An Antibody Fv Against the Assembly Factor SdhE, Edit by Edit

One arginine stood out at this site: in the starting complex both antibody chains reached it, and an acidic light-chain residue paired with its charge. It belonged to SdhE, the FAD assembly factor, here from Paracoccaceae; proteins of this family help attach FAD to succinate dehydrogenase. The target sequence was MDSVFATGVAAAAPEASDRLKRLRLRCWRRGTREMDLILGPYADGPLGELDPDALDEFERLIEAEDQDLYRWVSAQAAPPPDLAPAVLRIRAHLGVG

The binder was an antibody Fv, and its two starting chains were VH: EVQLQESGPSLVKPSQTLSLTCSVTGDSVSGNYWSWIRKFPGNKLEYMGYIAYSGSTYYHPSLKSRISITRDTSKNQYYLQLNSVTTEDTATYYCASLTGSVWGAGTTVTVSS VL: DIVLTQSPATLSVTPGDSVSLSCRASQSVDFLFHWYQQKSHESPRLLIKYGSKLESGIPSRFSGSGSGTDFTLSINSVETEDFGMYFCQQLFSLPDTFGGGTKLEIK

Folding the sequences together gives this model.
């Protein structure tokens, strides 16, 4: 209890915490093992450190069909220009060039 | 913080059923994919199968007639059953997470008369 | 099943040497490919995921490269704690398969 107030760091707003929780579920529950393997670990680590604009981009990205998303993050196809920054962040996490 | 621990018998007789338990702490057994993997004498690893968050299972084709992977969400455990074992089922059995980032310590099972 | 062939089977080195271990897949596995270390009486330890991504907590002397069919694990300046078995795994096509292993041993 005292450590939260003593550090001067405010707890995250409930809406922001709920948003990340829902996004993590969407990443781990894509419906195929391969997509869960790709998106799940990303959601458990890098996702929580994204700034609001990058998080908005990511949320739009995961609306895409899994077939397209896989091809983009595996560098087998170019993503739409407005989603490219989000795809490149995932590629960096995976180590895919 | 996720931890996996196998438990079960270390000796099973041929033709019996091998039953193992994996206890999961730090995560929900119904919230992820959980695997069984075994290592034979001679350092050969075999992926046996998984149970997904949905309860759907996958089994290695060579084991499909005699393997079952189940779970109990109230105990936060998942299980391996392997029927009609032979000495060729002697191995160290591991439970593991989908990503391979977390493995149990392993339990060695000898199938012998 | 996708066959993973690891070479060499045994690699004898002196601490401080740099080494490379090879794993070749019988068909493309894209980037769904991991490297593990396993020491005697321990469970496998994930080193490299997705072909090239270093797992959190693994020393930076470990690195991975390759994609598709040819993968390499490199250890820059081997330390005494690095001796043991190394396995590759493909996660692209079920059933997942593992390589036969490379034993890294002290010369």
């Amino acid at each position: 209890m005292d450590s939260v107030f003593a550090t001067g760091v405010a707890a995250a707003a409930p809406e922001a915490s709920d948003r990340l929780k829902r996004l993590r579920l969407r990443c781990w529950r894509r419906g195929t093992r391969e997509m869960d393997l790709i998106l799940g670990p990303y959601a458990d680590g890098p996702l929580g450190e994204l700034d609001p604009d990058a998080l908005d981009e990511f949320e739009r990205l995961i609306e895409a069909e899994d077939q397209d998303l896989y091809r983009w993050v595996s560098a087998q196809a170019a993503p739409p220009p407005d989603l490219a920054p989000a795809v490149l962040r995932i590629r960096a996490h995976l180590g895919v060039g | 913080e996720v931890q996996l621990q196998e438990s079960g018998p270390s000796l099973v007789k041929p033709s019996q059923t091998l039953s193992l338990t994996c206890s999961v702490t730090g995560d929900s057994v119904s919230g992820n994919y959980w695997s069984w993997i075994r290592k034979f004498p001679g350092n050969k690893l075999e992926y046996m199968g998984y149970i997904a968050y949905s309860g759907s299972t996958y089994y290695h084709p060579s084991l499909k007639s005699r393997i079952s992977i189940t779970r109990d969400t109230s105990k936060n455990q998942y299980y391996l059953q392997l029927n009609s074992v032979t000495t060729e089922d002697t191995a160290t059995y591991y439970c593991a997470s989908l990503t391979g980032s977390v493995w149990g310590a392993g339990t060695t099972v000898t199938v012998s008369s | 099943d996708i066959v993973l062939t690891q070479s060499p089977a045994t690699l004898s080195v002196t601490p401080g040497d740099s080494v490379s271990l090879s794993c070749r897949a019988s068909q493309s596995v894209d980037f769904l490919f991991h490297w593990y270390q396993q020491k005697s009486h321990e469970s496998p330890r994930l080193l490299i995921k997705y072909g090239s991504k270093l797992e959190s907590g693994i020393p930076s002397r470990f690195s991975g490269s390759g994609s598709g069919t040819d993968f390499t694990l490199s250890i820059n300046s081997v330390e005494t704690e690095d001796f043991g078995m190394y396995f590759c795994q493909q996660l692209f096509s079920l059933p997942d398969t593992f390589g036969g292993g490379t034993k890294l041993e002290i010369k």

That arginine was Arg33. Around it lay greasy residues (Leu37, Ile38, Leu94, Val96), the acids Glu34, Asp36 and Asp44, and the aromatic Trp28. Binder residues carry the prefix H: or L:, counted straight along each chain; residues without a prefix belong to the target. Everything here was computed, not measured: the poses were modelled, and each change in binding reflected how a structure prediction model scored that variant's interface. Each step started from the current lead, which was replaced only when a variant was predicted to bind better.

Step one paired two edits in the second light-chain loop, L:S52N and L:K53Y. Seemingly, the variant's predicted affinity for the target was far lower than the current lead's, so the lead stood. L:Ser52 had hydrogen-bonded to the backbone of Gly95, and L:Lys53 had rested against His93. The model could not place the variant reliably, so its new contacts are unknown. Asparagine's extra bulk may have hurt, but the pair hides which edit mattered.

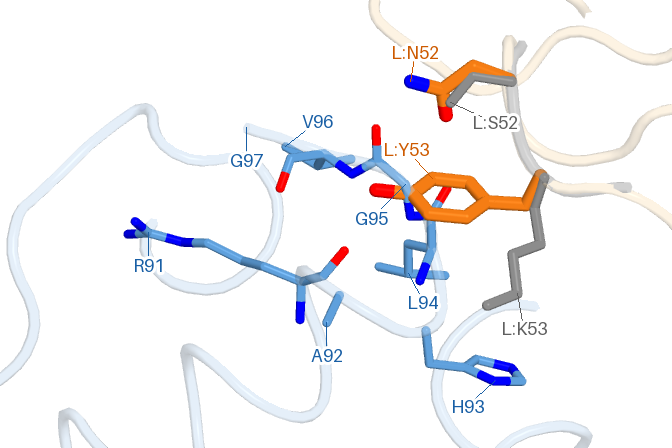
L:S52N and L:K53Y laid onto the earlier design's pose, near target residues His93 and Gly95, with the old side chains gray, the new ones orange and the target's residues blue. Only one of the repeated predictions is pictured each time, with dashes for its possible hydrogen bonds; only those that persist from model to model count as bonds in the text.

Step two combined H:G31D in the first heavy loop with L:F31L in the first light loop. Predicted affinity class: compromised, by a plain margin, and the lead was kept. H:Gly31 had made only slight contact with Arg29, whereas the aspartate formed a salt bridge to it. L:Phe31 had lain against Ile38, Tyr70, Ser74, Leu94 and Val96; leucine kept only Ser74. The smaller side chain's lost packing probably outweighed the new charge pair.

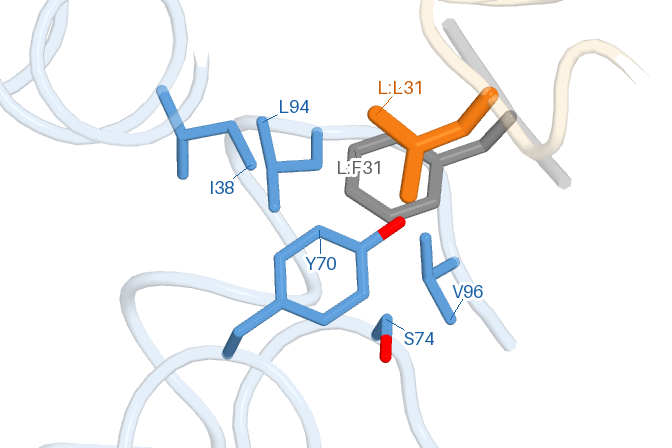
L:F31L beside target residues Ile38, Tyr70, Ser74, Leu94 and Val96.

Step three brought L:L32T in the first light loop and L:L94V in the third. The predicted effect was strongly unfavorable for binding, and the lead did not change. L:Leu32 had rested on Leu37, and L:Leu94 on Arg33. No dependable pose came back for the variant. Threonine, shorter and more polar, was perhaps a poorer partner for Leu37, though valine's share remains open.

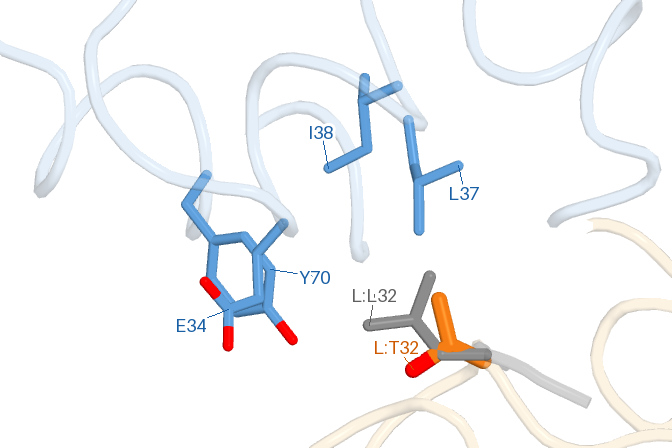
L:L32T near target residues Glu34, Leu37, Ile38 and Tyr70.

Step four joined H:Y50V, in the second heavy loop, to L:L91M, in the third light loop. Seemingly, this variant's affinity was much lower than the current lead's, again as a prediction, and neither edit was kept. H:Tyr50 had lain against Arg33. L:Leu91 had touched Leu37 with its side chain and hydrogen-bonded to Arg33 through its own backbone. The new arrangement could not be modelled with any certainty. Valine has no aromatic ring to offer Arg33, which may be part of the loss.

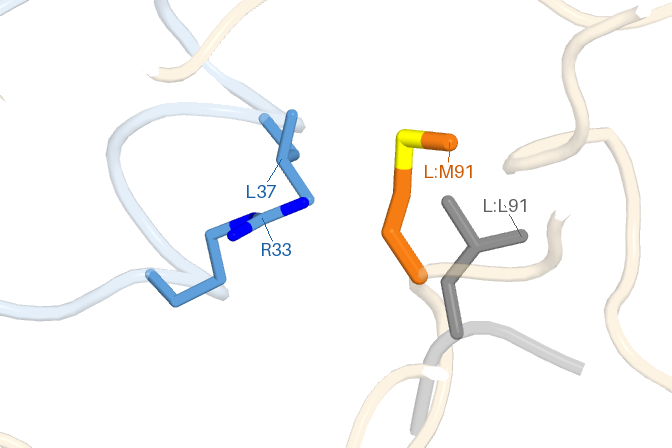
L:L91M with target residues Arg33 and Leu37.

Step five tested L:D30L in the first light loop with L:L91D in the third. Predicted affinity class: badly compromised, and the lead remained. L:Asp30 had hydrogen-bonded to Tyr70 and Gln76, which a leucine side chain cannot do. L:Leu91 had the contacts just described. The variant's pose was too uncertain to read, so the lost hydrogen bonds are only a likely contributor.

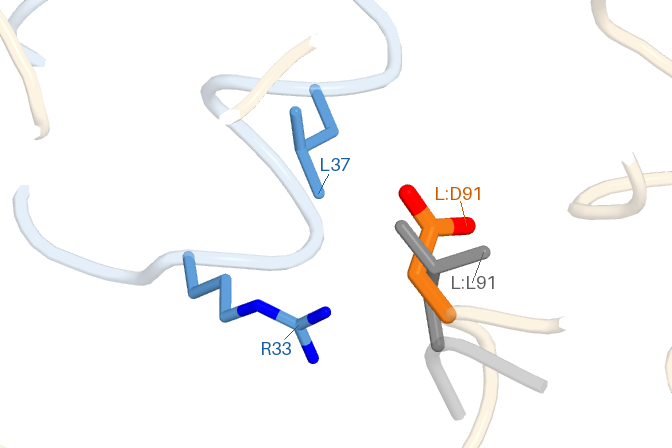
L:L91D with target residues Arg33 and Leu37.

Step six put H:Y33F in the first heavy loop alongside L:F31H in the first light loop. This entry's predicted effect was heavily unfavorable, and the lead was retained. H:Tyr33 had packed against Arg33 and Asp36, with side-chain hydrogen bonds to Asp36 and to the backbone of Arg33. Phenylalanine lacks the hydroxyl, so those bonds were probably missed. Histidine at L:31 came along too, and with no reliable pose the blame cannot be divided.

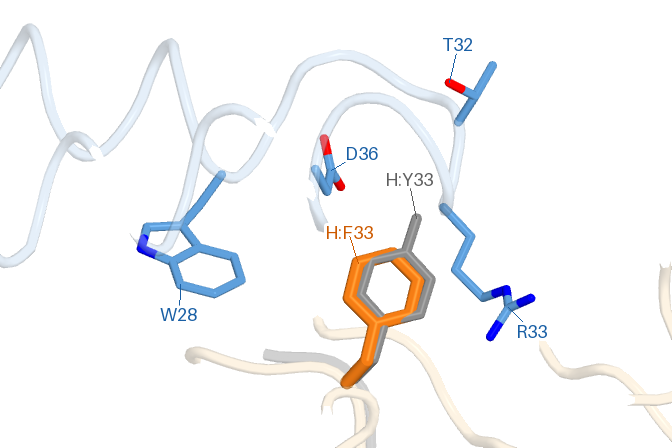
H:Y33F laid onto the earlier design's pose, near target residues Trp28, Thr32, Arg33 and Asp36.

Step seven made H:Y53S in the second heavy loop and L:Y50F in the second light loop. Seemingly, the variant's affinity was higher than the lead's, a plain predicted gain, and both edits were carried forward. H:Tyr53 had packed against Arg29 and bonded to the backbone of Gly31; H:Ser53 instead met Trp28 and hydrogen-bonded to Arg29 through both backbone and side chain. L:Phe50 gave up a bond to the backbone of Leu37 but lay against Leu37 and Leu94. Elsewhere, H:Asn32 and H:Tyr33 gained contact with Trp28, and H:Ser30's backbone bonded to Arg29. The smaller serine may have allowed that closer approach.

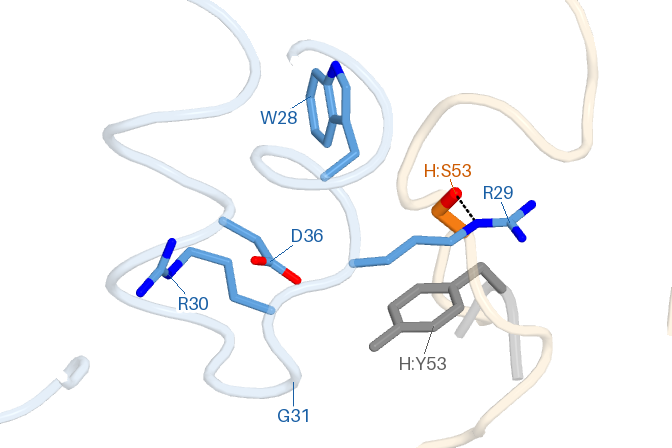
H:Y53S near target residues Trp28, Arg29, Arg30, Gly31 and Asp36.

Step eight set H:Y33K beside L:K53L. Predicted affinity class: severely compromised, and the new lead held. H:Tyr33 now touched Trp28, Arg33 and Asp36, with a hydrogen bond to Asp36; L:Lys53 lay along His93, Leu94 and Gly95. The variant's pose was not trustworthy. A lysine at H:33 would have brought positive charge towards Arg33, a plausible penalty, but the second edit clouds the matter.

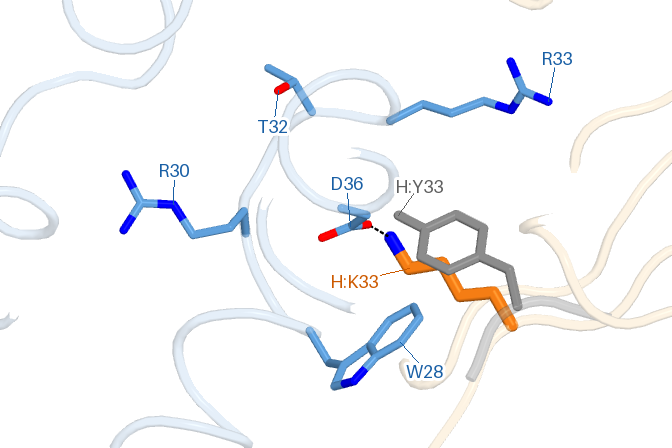
H:Y33K near target residues Trp28, Arg30, Thr32, Arg33 and Asp36.

Step nine kept to the second light loop, with L:F50L and L:K53L. The predicted effect was very unfavorable for binding, and the lead was unchanged. L:Phe50 had covered Leu37 and Leu94, and L:Lys53 still had its three neighbors. The replacement contacts could not be resolved. Leucine offers no aromatic ring at L:50, which perhaps weakened the greasy contact.

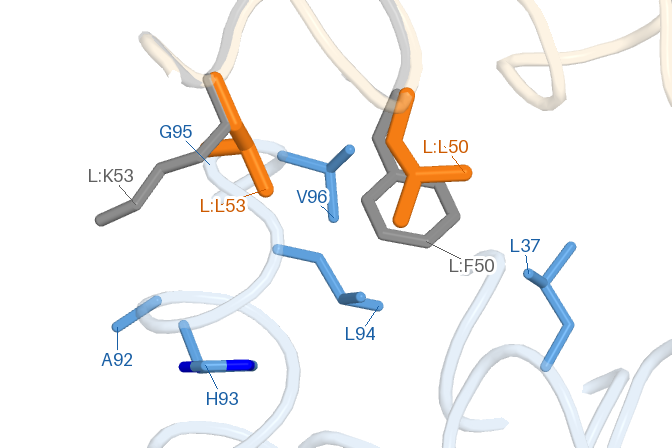
L:F50L and L:K53L laid onto the earlier design's pose, near target residues Leu37, His93, Leu94 and Gly95.

Step ten changed neighbors in the first light loop, L:F31L and L:L32Y. Seemingly, predicted affinity was far below the lead's, and the edits were dropped. L:Leu31 touched Tyr70 and Ser74 but lost Ile38, Leu94 and Val96. L:Tyr32 did gain: beyond Glu34, it met Leu37 and Tyr70 and bonded to Glu34's backbone. Nearby, L:Asp30 lost Gln76 and L:Phe50 lost Leu37. The smaller side chain at L:31 may again have cost greasy packing.

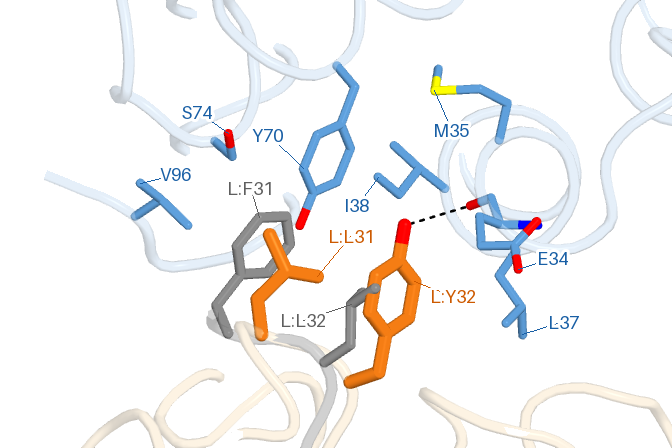
L:F31L and L:L32Y near target residues Glu34, Leu37, Ile38, Tyr70, Ser74 and Val96.

Step eleven edited the first heavy loop twice, H:S30T and H:G31H. Predicted affinity class: improved, by a plain margin, making this the current lead. H:Thr30 kept the backbone hydrogen bond to Arg29. H:Gly31 had only grazed Trp28, while H:His31 packed against Trp28 and Asp44 and hydrogen-bonded to both. Those added polar and aromatic contacts probably helped.

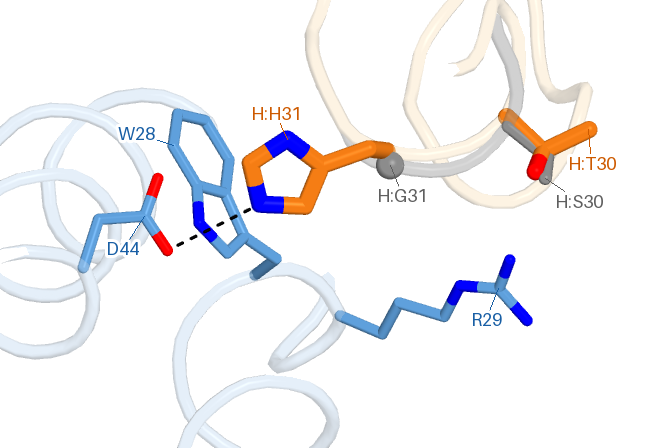
H:S30T and H:G31H near target residues Trp28, Arg29 and Asp44.

Step twelve offered L:D30E and L:L91H. The predicted effect was markedly unfavorable, and the lead stayed. Yet L:Glu30 kept both hydrogen bonds, to Tyr70 and Gln76, and added packing on Tyr70; L:His91 kept its predecessor's contacts. H:Ser53 exchanged its side-chain bond to Arg29 for one to Trp28's backbone. These contacts do not account for so large a drop.

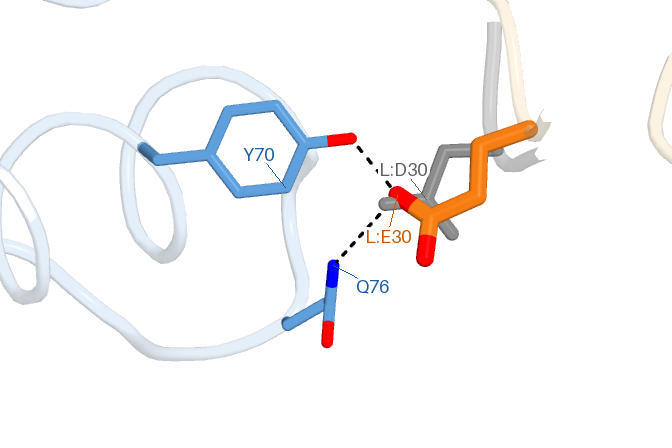
L:D30E with target residues Tyr70 and Gln76.

Step thirteen returned H:31 to glycine, H:H31G, and added L:L91Y. Seemingly, affinity was much lower than the lead's, by prediction, and histidine and leucine stayed. H:Gly31 left only faint contact with Trp28 and Asp44. L:Tyr91 still met Arg33 and Leu37, but H:Leu98 lost Arg33 and L:Phe50 lost Leu37. Losing histidine's polar contacts may explain part of the fall.

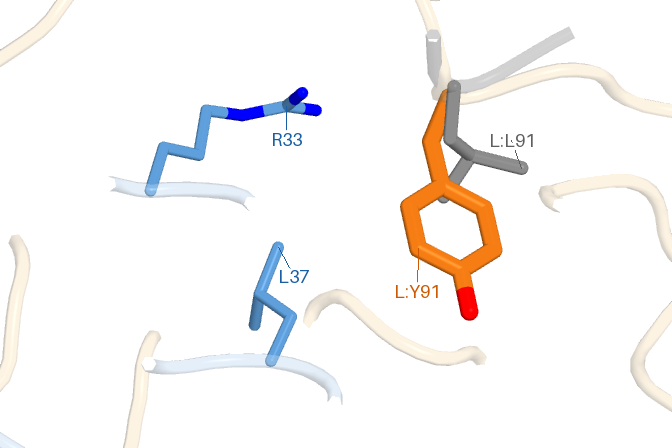
L:L91Y with target residues Arg33 and Leu37.

Step fourteen placed H:T99W in the third heavy loop with L:L94G in the third light loop. Predicted affinity class: strongly compromised, with no change of lead. H:Thr99 had touched Leu37, and L:Leu94 had touched Arg33. The variant could not be positioned reliably. Tryptophan is far larger than threonine and may not have fitted, while glycine has no side chain to replace leucine's contact.

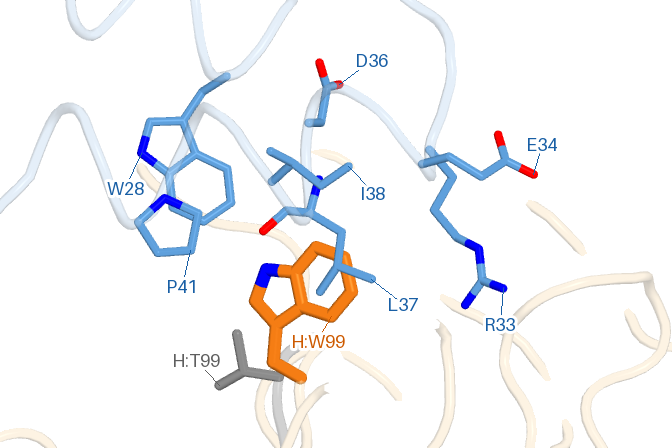
H:T99W laid onto the earlier design's pose, near target residues Trp28, Arg33, Asp36, Leu37 and Pro41.

Step fifteen joined H:N32Q, in the first heavy loop, to H:L98D, in the third. The predicted effect was favorable, a plain gain, and both edits entered the lead. H:Gln32 still packed against Trp28. H:Asp98 kept Leu37 and formed a salt bridge with Arg33, where opposite charge probably helped. H:Tyr47 also bonded to Arg33, though L:Leu91 lost its contacts with Arg33 and Leu37.

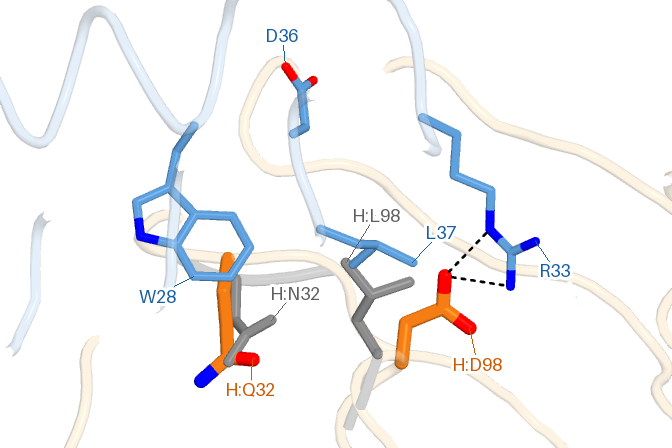
H:N32Q and H:L98D near target residues Trp28, Arg33, Asp36 and Leu37.

Step sixteen combined L:F31I with L:D96N. Seemingly, the variant's predicted affinity was lower than the lead's, a plain loss, and the lead survived. L:Ile31 held Ser74 and Val96 but lost Ile38, Tyr70 and Leu94. L:Asn96 replaced a salt bridge to Arg33 with a hydrogen bond. Losing the negative charge may have mattered, as may the smaller side chain at L:31.

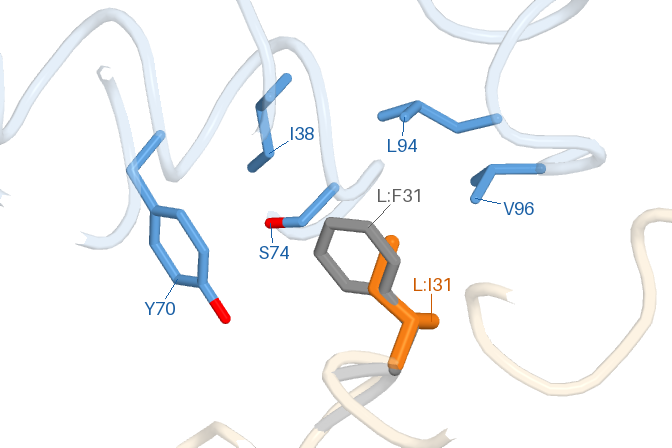
L:F31I near target residues Ile38, Tyr70, Ser74, Leu94 and Val96.

The overall best was therefore the lead from step fifteen, predicted to bind far better than the start. It carried H:S30T, H:G31H, H:N32Q, H:Y53S, H:L98D and L:Y50F, and its chains were VH: EVQLQESGPSLVKPSQTLSLTCSVTGDSVTHQYWSWIRKFPGNKLEYMGYIASSGSTYYHPSLKSRISITRDTSKNQYYLQLNSVTTEDTATYYCASDTGSVWGAGTTVTVSS VL: DIVLTQSPATLSVTPGDSVSLSCRASQSVDFLFHWYQQKSHESPRLLIKFGSKLESGIPSRFSGSGSGTDFTLSINSVETEDFGMYFCQQLFSLPDTFGGGTKLEIK

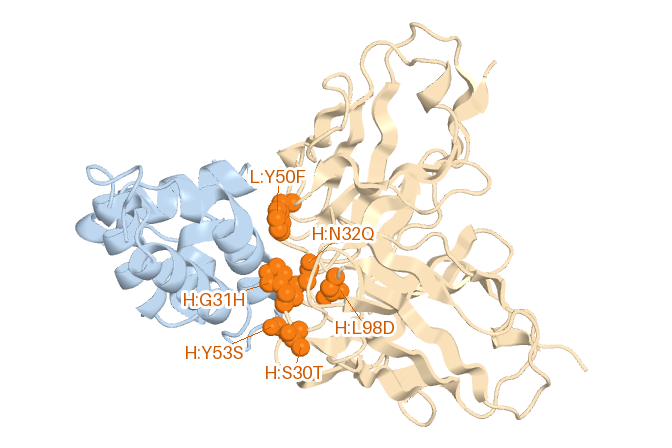
The whole final complex, with the target pale blue, the binder pale orange, and the side chains that differ from the start as orange spheres.

What, then, did this target want from a binder? Every step changed two residues, so these lessons are leanings. At Arg33, the predictions favored acids, L:Asp96 and H:Asp98, with H:Tyr50 alongside. At H:33 they favored tyrosine, which reached Asp36, over phenylalanine or lysine. Near Trp28, Arg29 and Asp44, they favored histidine at H:31 and small, polar serine at H:53.

On the greasy side, L:31 favored phenylalanine; leucine, isoleucine and histidine all appeared in losing pairs. L:50 favored an aromatic, with phenylalanine in a winning pair and leucine in a losing one. L:Asp30, L:Leu32, L:Ser52, L:Lys53 and L:Leu94 were best left alone, as was H:Thr99, where tryptophan came with a large loss. So was L:Leu91: four different replacements accompanied large losses, although the final pose showed no contact there to explain it. The things to avoid were shrinking L:Phe31, adding positive charge near Arg33, and assuming that preserved contacts guarantee preserved binding.